Designing a minibinder against a NadR/Ttd14 AAA domain protein

A methionine sits in the middle of a mostly helical surface on the target, a NadR/Ttd14 AAA domain-containing protein from Gammaproteobacteria, possibly represented here by a single domain. Around it lie aliphatic and aromatic side chains, with charged ones toward the edges. The binder is a three-helix miniprotein of 64 residues. All structures and effects on binding described here are computed, and none is measured.

Target sequence: MIKILVTGVFASGKTSLVSSLKSELENAGKKVAVFSEVARDCPLDLNLEQNPVSTSWLVMRQVRNEIELVDGNYDFIIFDRGIPDIIAHTKYTLKDNQEEQWFYDELEKLGKASLNNFHYVFLSKRSDKFIIEIDGMRLNDINYQKNLEEIHRNYLDKQSVEFTTLVEKNSDRLGQILSLII

Starting binder: MDEEEYKEFLKKLLKAKKKGDDDKIEKYIEEFFEDMDEPPDDFFEENKEAIKNFLNILVSFLAK

Folding the sequences together gives this model.
Amino acid sequence: MIKILVTGVFASGKTSLVSSLKSELENAGKKVAVFSEVARDCPLDLNLEQNPVSTSWLVMRQVRNEIELVDGNYDFIIFDRGIPDIIAHTKYTLKDNQEEQWFYDELEKLGKASLNNFHYVFLSKRSDKFIIEIDGMRLNDINYQKNLEEIHRNYLDKQSVEFTTLVEKNSDRLGQILSLII
Amino acid sequence: MDEEEYKEFLKKLLKAKKKGDDDKIEKYIEEFFEDMDEPPDDFFEENKEAIKNFLNILVSFLAK
């Protein structure tokens, strides 16, 4: 069983890519599970209004998803976003006080533990060619997306874990992923 | 898990933390994961300490 994380800023084509990857693996006779991003189901304030309570809900739901299918008969489990995505949003909204910094530091450590459980980590990048989905006050802000991407990349680099940056052209990303996992 | 269930879980952790009851903290964390259809093996055990540390910091933050 192979666990794959597809991580990256909003509106970077991850969901369509994950859907295409699932279809190709299933056409090859593989049993595939997909976990969608956990933020969709969160009843608390998200995006720019994230706080330690809402962040902890996202994290605990993500951890639950990461452990729920360990004994399933799946060839592949694909995660559309993960703890690095939660970390990027948390860092962006982090207030300049010691207690929130301690919370963030522990979140980074948990994120590293989660990253070590994936066989493959793929980082998608923003492109002006993707449609920005409007979901709340700030999701279509290009500067916001760019800032999140920088935080996201810096976090992954800091963890000293292996990850693959996906090529910009969405039609080439599927081939890139398949060449590495097959 | 809905919002009310999660808040109740945090309240239990906060009460145990204020009493310094590490055994109850560990018990409540384990109970949170016991409701899963399939119990985890390697991933949960490898990450249990990281999960505990994260929740302890969260609860300490909320206690203030």

At the start, the binder's third helix lies along the site, with Phe54 reaching target Ser56, Val59, Phe103, Glu106, Leu107 and Leu110. Its other two helices and a loop also touch the target. Each round makes one or two replacements in the running best, which is initially the starting binder.

Round 1. L55K gives a worse predicted binder, and the starting design stays. Leu55, in the binder's third helix, packs against target Met60, whereas the lysine variant cannot be placed on the target with confidence. A likely reason is that methionine offers nothing to compensate a charged amine for the water it must shed.

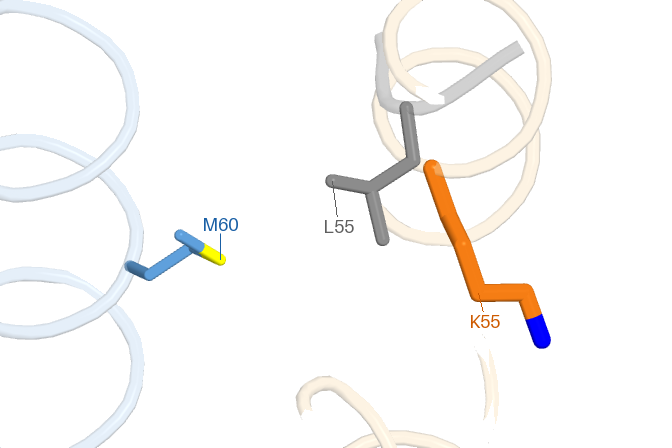
The L55K replacement beside target Met60, with the old side chain in gray, the new one in orange and the target in blue. The close-ups each come from a single predicted structure, whose polar contacts are dashed; the text counts only contacts that most of the models share.

Round 2. The predicted effect of L58R is to reduce target engagement relative to the running best, so it is dropped. One helical turn further on, binder Leu58 rests against target Pro52, Ser56 and Phe103. With arginine there, no reliable complex emerges. This largely nonpolar recess probably accommodates neither the length nor the charge of the new side chain.

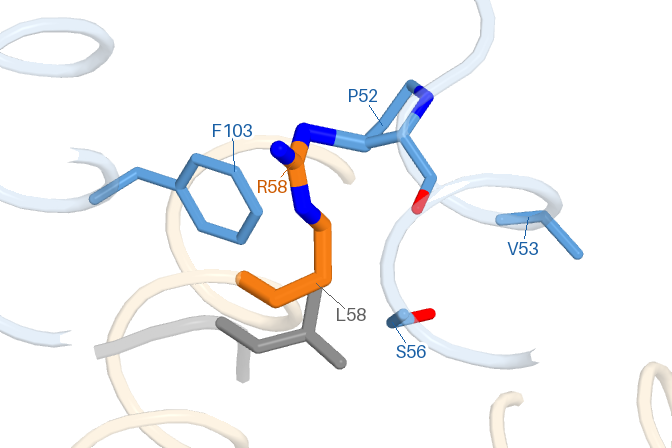
L58R with target Pro52, Val53, Ser56 and Phe103.

Round 3. The model suggests that F32L leaves affinity lower than before, and the phenylalanine stays. Binder Phe32, in the second helix, lies against target Met60, a pairing of aromatic ring and sulfur that is common in proteins. The leucine variant has no well-defined binding position, so its contacts cannot explain the loss.

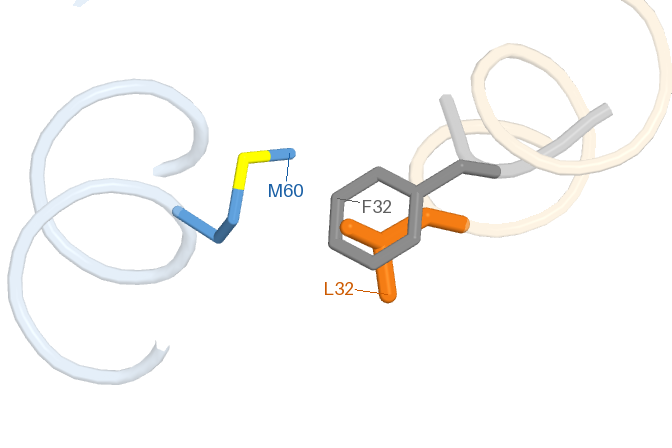
F32L next to target Met60.

Round 4. N47L is predicted to favor binding and becomes part of the running best. Asn47, early in the binder's third helix, touches only target Ala113. Leucine keeps that contact and adds target Val63, Ile67 and Ser114. Elsewhere, binder Glu46 gains a hydrogen bond to target Asn116, while binder Met36 loses touch with target Glu68. The benefit plausibly comes from exchanging a polar amide for a hydrocarbon that covers more of this hydrophobic patch.

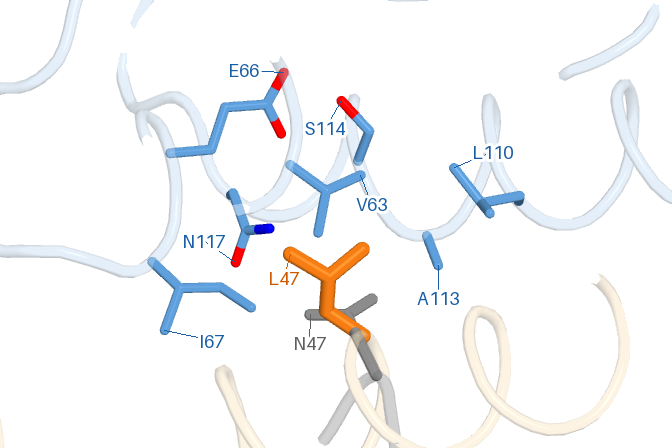
N47L among target Val63, Glu66, Ile67, Leu110, Ala113, Ser114 and Asn117.

Round 5. F32T and F61Y together bring no appreciable change in predicted binding, and neither is kept. Binder Thr32 still meets target Met60 and adds a backbone hydrogen bond to target Arg64. Near the end of the third helix, binder Tyr61 retains the phenylalanine's contacts with target Pro52, Glu99 and Glu100 and forms a hydrogen bond to the last. The new bonds yield no net benefit, although either replacement could be masking the other.

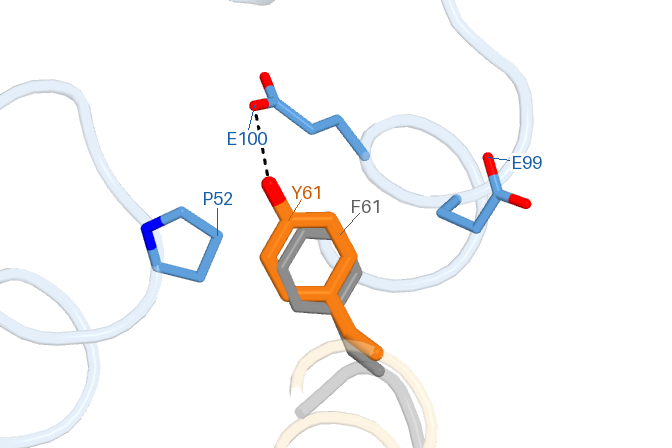
F61Y with target Pro52, Glu99 and Glu100.

Round 6. With M1V and F44H, computed engagement is comparable to the running best, which stays unchanged. The binder's first residue only grazes the target, at Trp57 and Arg64 as methionine and at Arg64 as valine. In the binder loop before the third helix, His44 leans on target Ile67 just as Phe44 does, suggesting that a more polar ring can supply this contact.

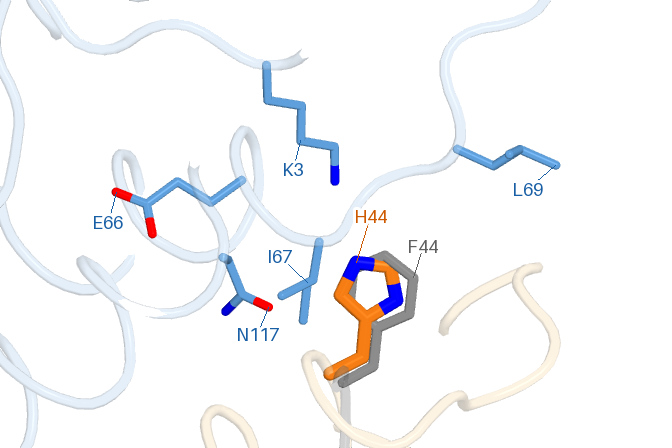
F44H near target Lys3, Glu66, Ile67, Leu69 and Asn117.

Round 7. The model leaves affinity about where it was after L14Q, which is not retained. Neither leucine nor glutamine at this position in the binder's first helix makes a lasting contact with the target. Binder Asp37 comes close to the like-charged target Asp71, at no evident cost.

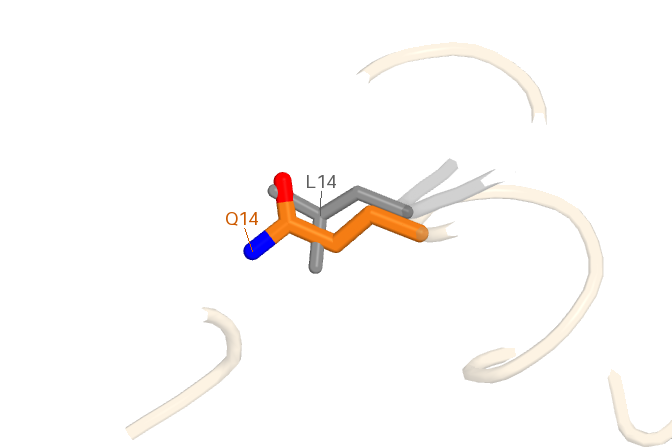
L14Q, with no target residue near enough to be drawn.

Round 8. K7R has a neutral influence on predicted binding and is set aside. Lys7, in the binder's first helix, brushes target Leu44, and arginine brushes Val53 as well. Binder Met1 also gains a backbone hydrogen bond to target Trp57. Exchanging one long cation for another seems to matter little at the fringe of the site.

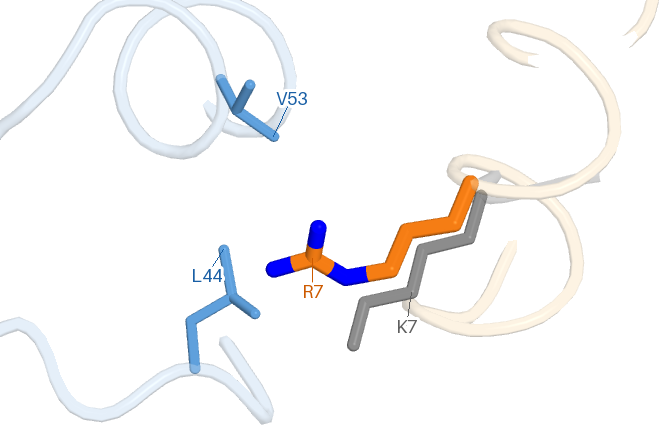
K7R alongside target Leu44 and Val53.

Round 9. F32L, now made in the design carrying Leu47, produces essentially no change in predicted binding and is not adopted. The leucine scarcely reaches target Met60, and binder Glu3 loses its contact with target Leu44. The same replacement is harmful in round 3, so the added packing of Leu47 may make the complex less dependent on the ring at binder position 32.

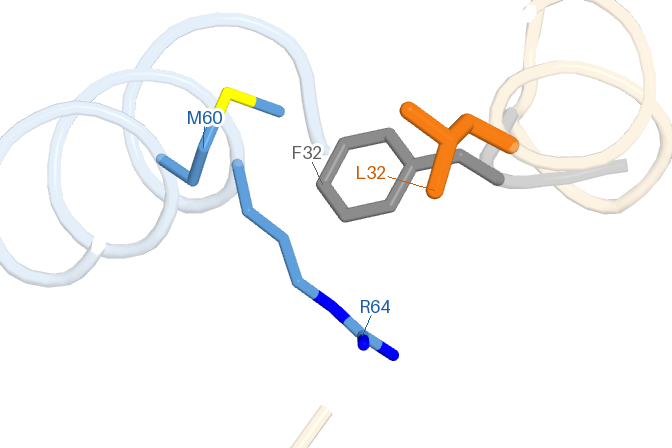
F32L with target Met60 and Arg64.

Round 10. Modelled engagement after D35P is similar to that of the running best, so aspartate stays. Both residues make only glancing contact with target Arg64. Proline often disrupts a helix, but this position ends the binder's second helix, where its constrained backbone may be easier to accept.

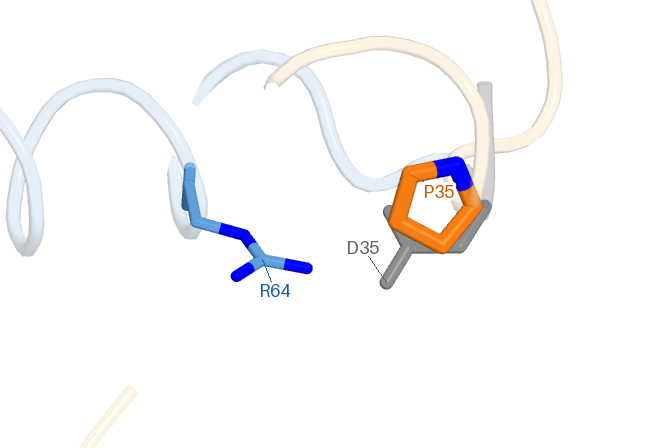
D35P beside target Arg64.

Round 11. The model suggests that Y6L with F32I lowers affinity, and both are discarded. Tyr6, in the binder's first helix, hydrogen-bonds to target Ser56 and packs against target Trp57 and Met60, while binder Phe32 also covers Met60. The double variant gives no dependable arrangement of the two proteins. Losing two rings and a hydroxyl around the same methionine may be too much, but the effect cannot be assigned to either replacement alone.

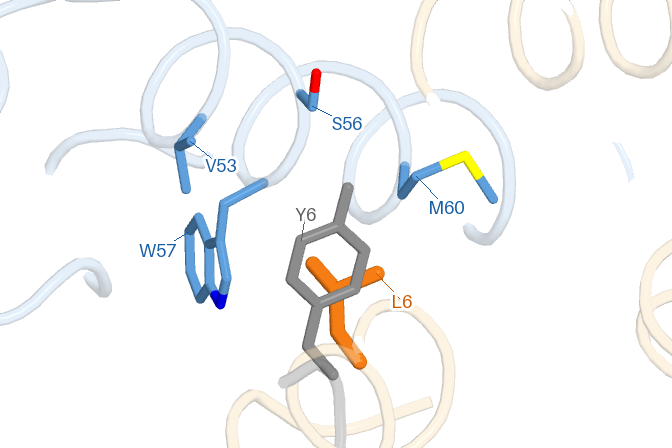
Y6L with target Val53, Ser56, Trp57 and Met60.

Round 12. F61I favors binding in the prediction and is carried forward with N47L. Binder Phe61 contacts target Pro52, Glu99 and Glu100. Isoleucine keeps Glu99, gives up the other two and meets target Phe103. The smaller, branched side chain appears to fit better by turning from an acidic edge toward an aromatic surface.

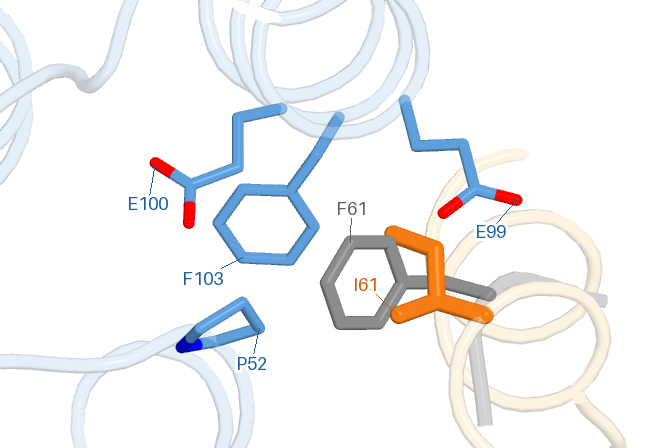
F61I among target Pro52, Glu99, Glu100 and Phe103.

Round 13. L58Y gives a far worse predicted binder and is rejected. Binder Leu58 sits against target Pro52 and Phe103, and with tyrosine in its place the location of the binder becomes uncertain. Arginine and tyrosine are both larger and more polar than leucine, so the two results suggest a snug, nonpolar space.

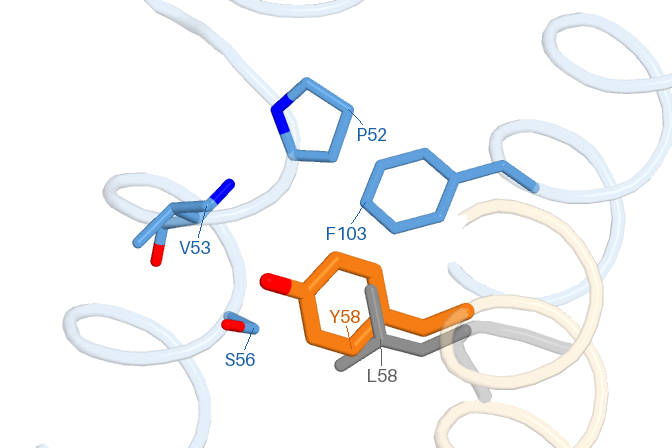
L58Y with target Pro52, Val53, Ser56 and Phe103.

Round 14. E46D leaves predicted engagement comparable to the running best, and glutamate is retained. At the start of the binder's third helix, Glu46 packs on target Ala113 and hydrogen-bonds to target Asn116. Aspartate, one methylene shorter, loses the bond and almost all of the packing. These peripheral contacts seem to contribute little.

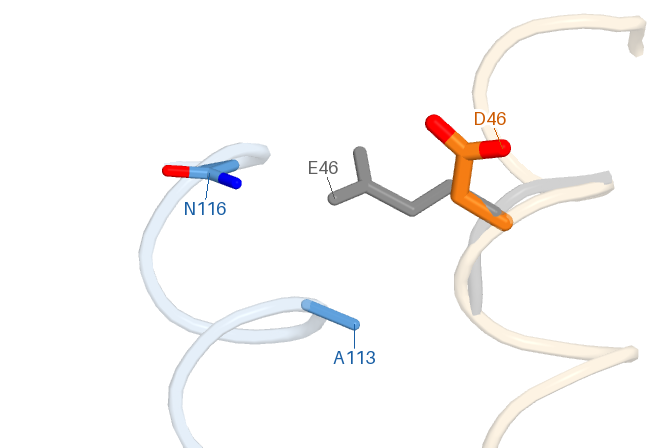
E46D near target Ala113 and Asn116.

Round 15. The model puts affinity far higher after I57V, which joins the running best. Ile57, in the binder's third helix, touches target Trp102, Phe103 and Glu106, and valine keeps all but Phe103. Elsewhere, binder Ser60 now packs on target Trp102, binder Glu3 meets target Trp57, and binder Asp35 makes a backbone hydrogen bond to target Arg64. Binder Phe33 and Lys64 lose their packing on target Ile67 and Glu99, respectively. Removing one carbon may let the whole binder settle differently, though the local contacts do not explain so large a gain.

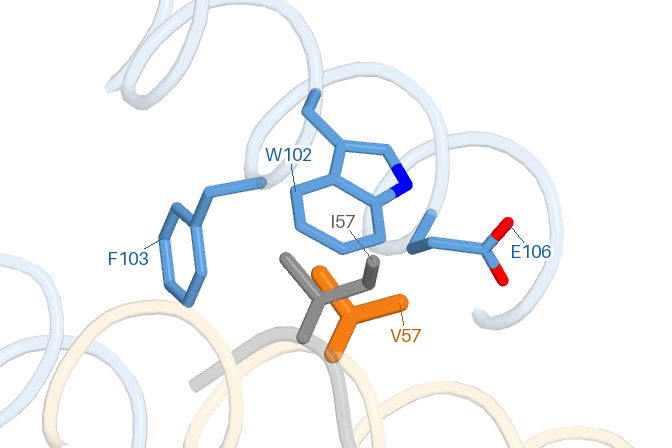
I57V against target Trp102, Phe103 and Glu106.

Round 16. F32Y is predicted to disfavor binding and is not kept. The binder's tyrosine packs on target Met60 as phenylalanine does, and its hydroxyl gains no hydrogen bond to the target. Binder Leu47 regains a contact with target Val63, but binder Asp35 loses its bond to target Arg64, and binder Phe44 parts from target Glu66 and Asn117. Since smaller residues can be tolerated here, the added bulk may be displacing the neighboring loop.

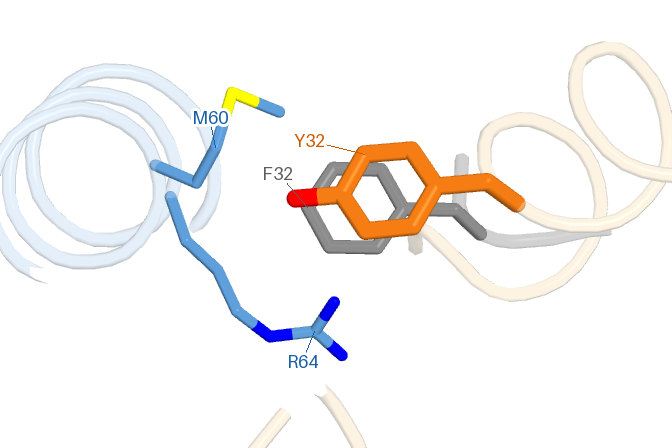
F32Y with target Met60 and Arg64.

Round 17. F43Q and F44Y together give a better predicted binder, and both enter the running best. In the binder's loop, Gln43 largely withdraws from target Asn117, against which Phe43 packs. Binder Tyr44 preserves the ring contacts with target Glu66, Ile67 and Asn117 and adds hydrogen bonds to target Lys3 and the backbone of Glu66. Binder Leu47 also reaches target Leu110. A hydroxyl with polar partners is an attractive explanation, but neither replacement is tested alone.

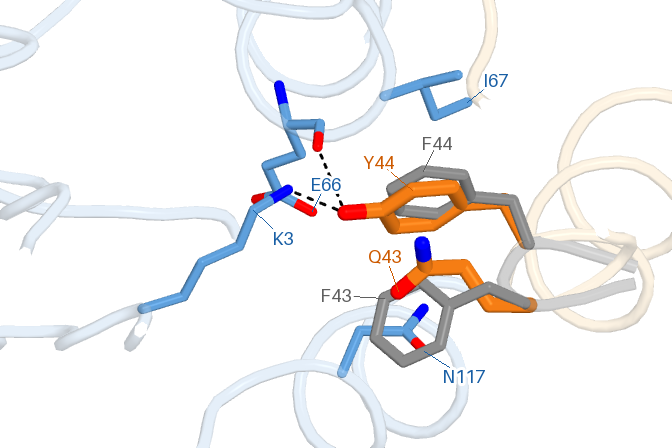
F44Y and F43Q with target Lys3, Glu66, Ile67 and Asn117.

Round 18. Y6D reduces predicted engagement far below that of the running best and is dropped. The binder's aspartate still touches target Trp57 and Met60 and forms salt bridges with target Arg61 and Arg64, but the tyrosine's hydrogen bond and packing with target Ser56 disappear. Binder Glu3 moves near the like-charged target Asp41, binder Met1 loses its bond to target Trp57, and binder Asp35 and Met36 lose their hold on target Arg64. The salt bridges apparently cannot repay the loss of the ring and the rearrangement around it.

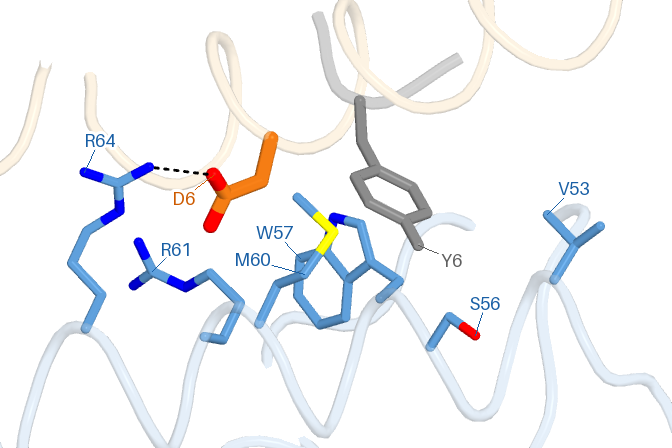
Y6D among target Val53, Ser56, Trp57, Met60, Arg61 and Arg64.

The best design overall is that of round 17, carrying F43Q, F44Y, N47L, I57V and F61I. It is predicted to bind far better than the starting binder, and its interface is modelled with confidence.

Final binder: MDEEEYKEFLKKLLKAKKKGDDDKIEKYIEEFFEDMDEPPDDQYEELKEAIKNFLNVLVSILAK

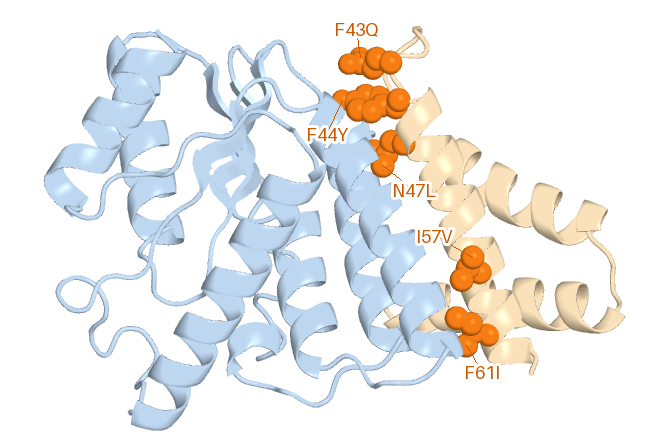
The final complex, with the target in pale blue, the binder in pale orange and the side chains that differ from the start as orange spheres.

The predictions favor a binder that lays a closely fitted hydrophobic stripe along the target's helices. In the binder's third helix, this means leucine at 47 for the patch around target Ile67 and Ala113, leucine at 55 for target Met60, and leucine at 58 between target Pro52 and Phe103. Binder Ile51 and Phe54 fill the middle of the stripe, although neither is varied. Near target Trp102 and Phe103, compact branched residues are preferred, with valine at binder position 57 and isoleucine at 61.

On the flanks, the predictions favor aromatic rings. Binder Tyr6 covers target Trp57 and Met60 while bonding to Ser56, and binder Tyr44, introduced with Gln43, covers target Ile67 while bonding to Lys3 and the Glu66 backbone. Nothing tried improves on phenylalanine at binder position 32, and changes at binder positions 7, 14, 35 and 46 make little difference. The replacements to avoid are a positive charge at binder position 55 or 58, tyrosine at 32 or 58, and aspartate at 6, even though it offers new salt bridges.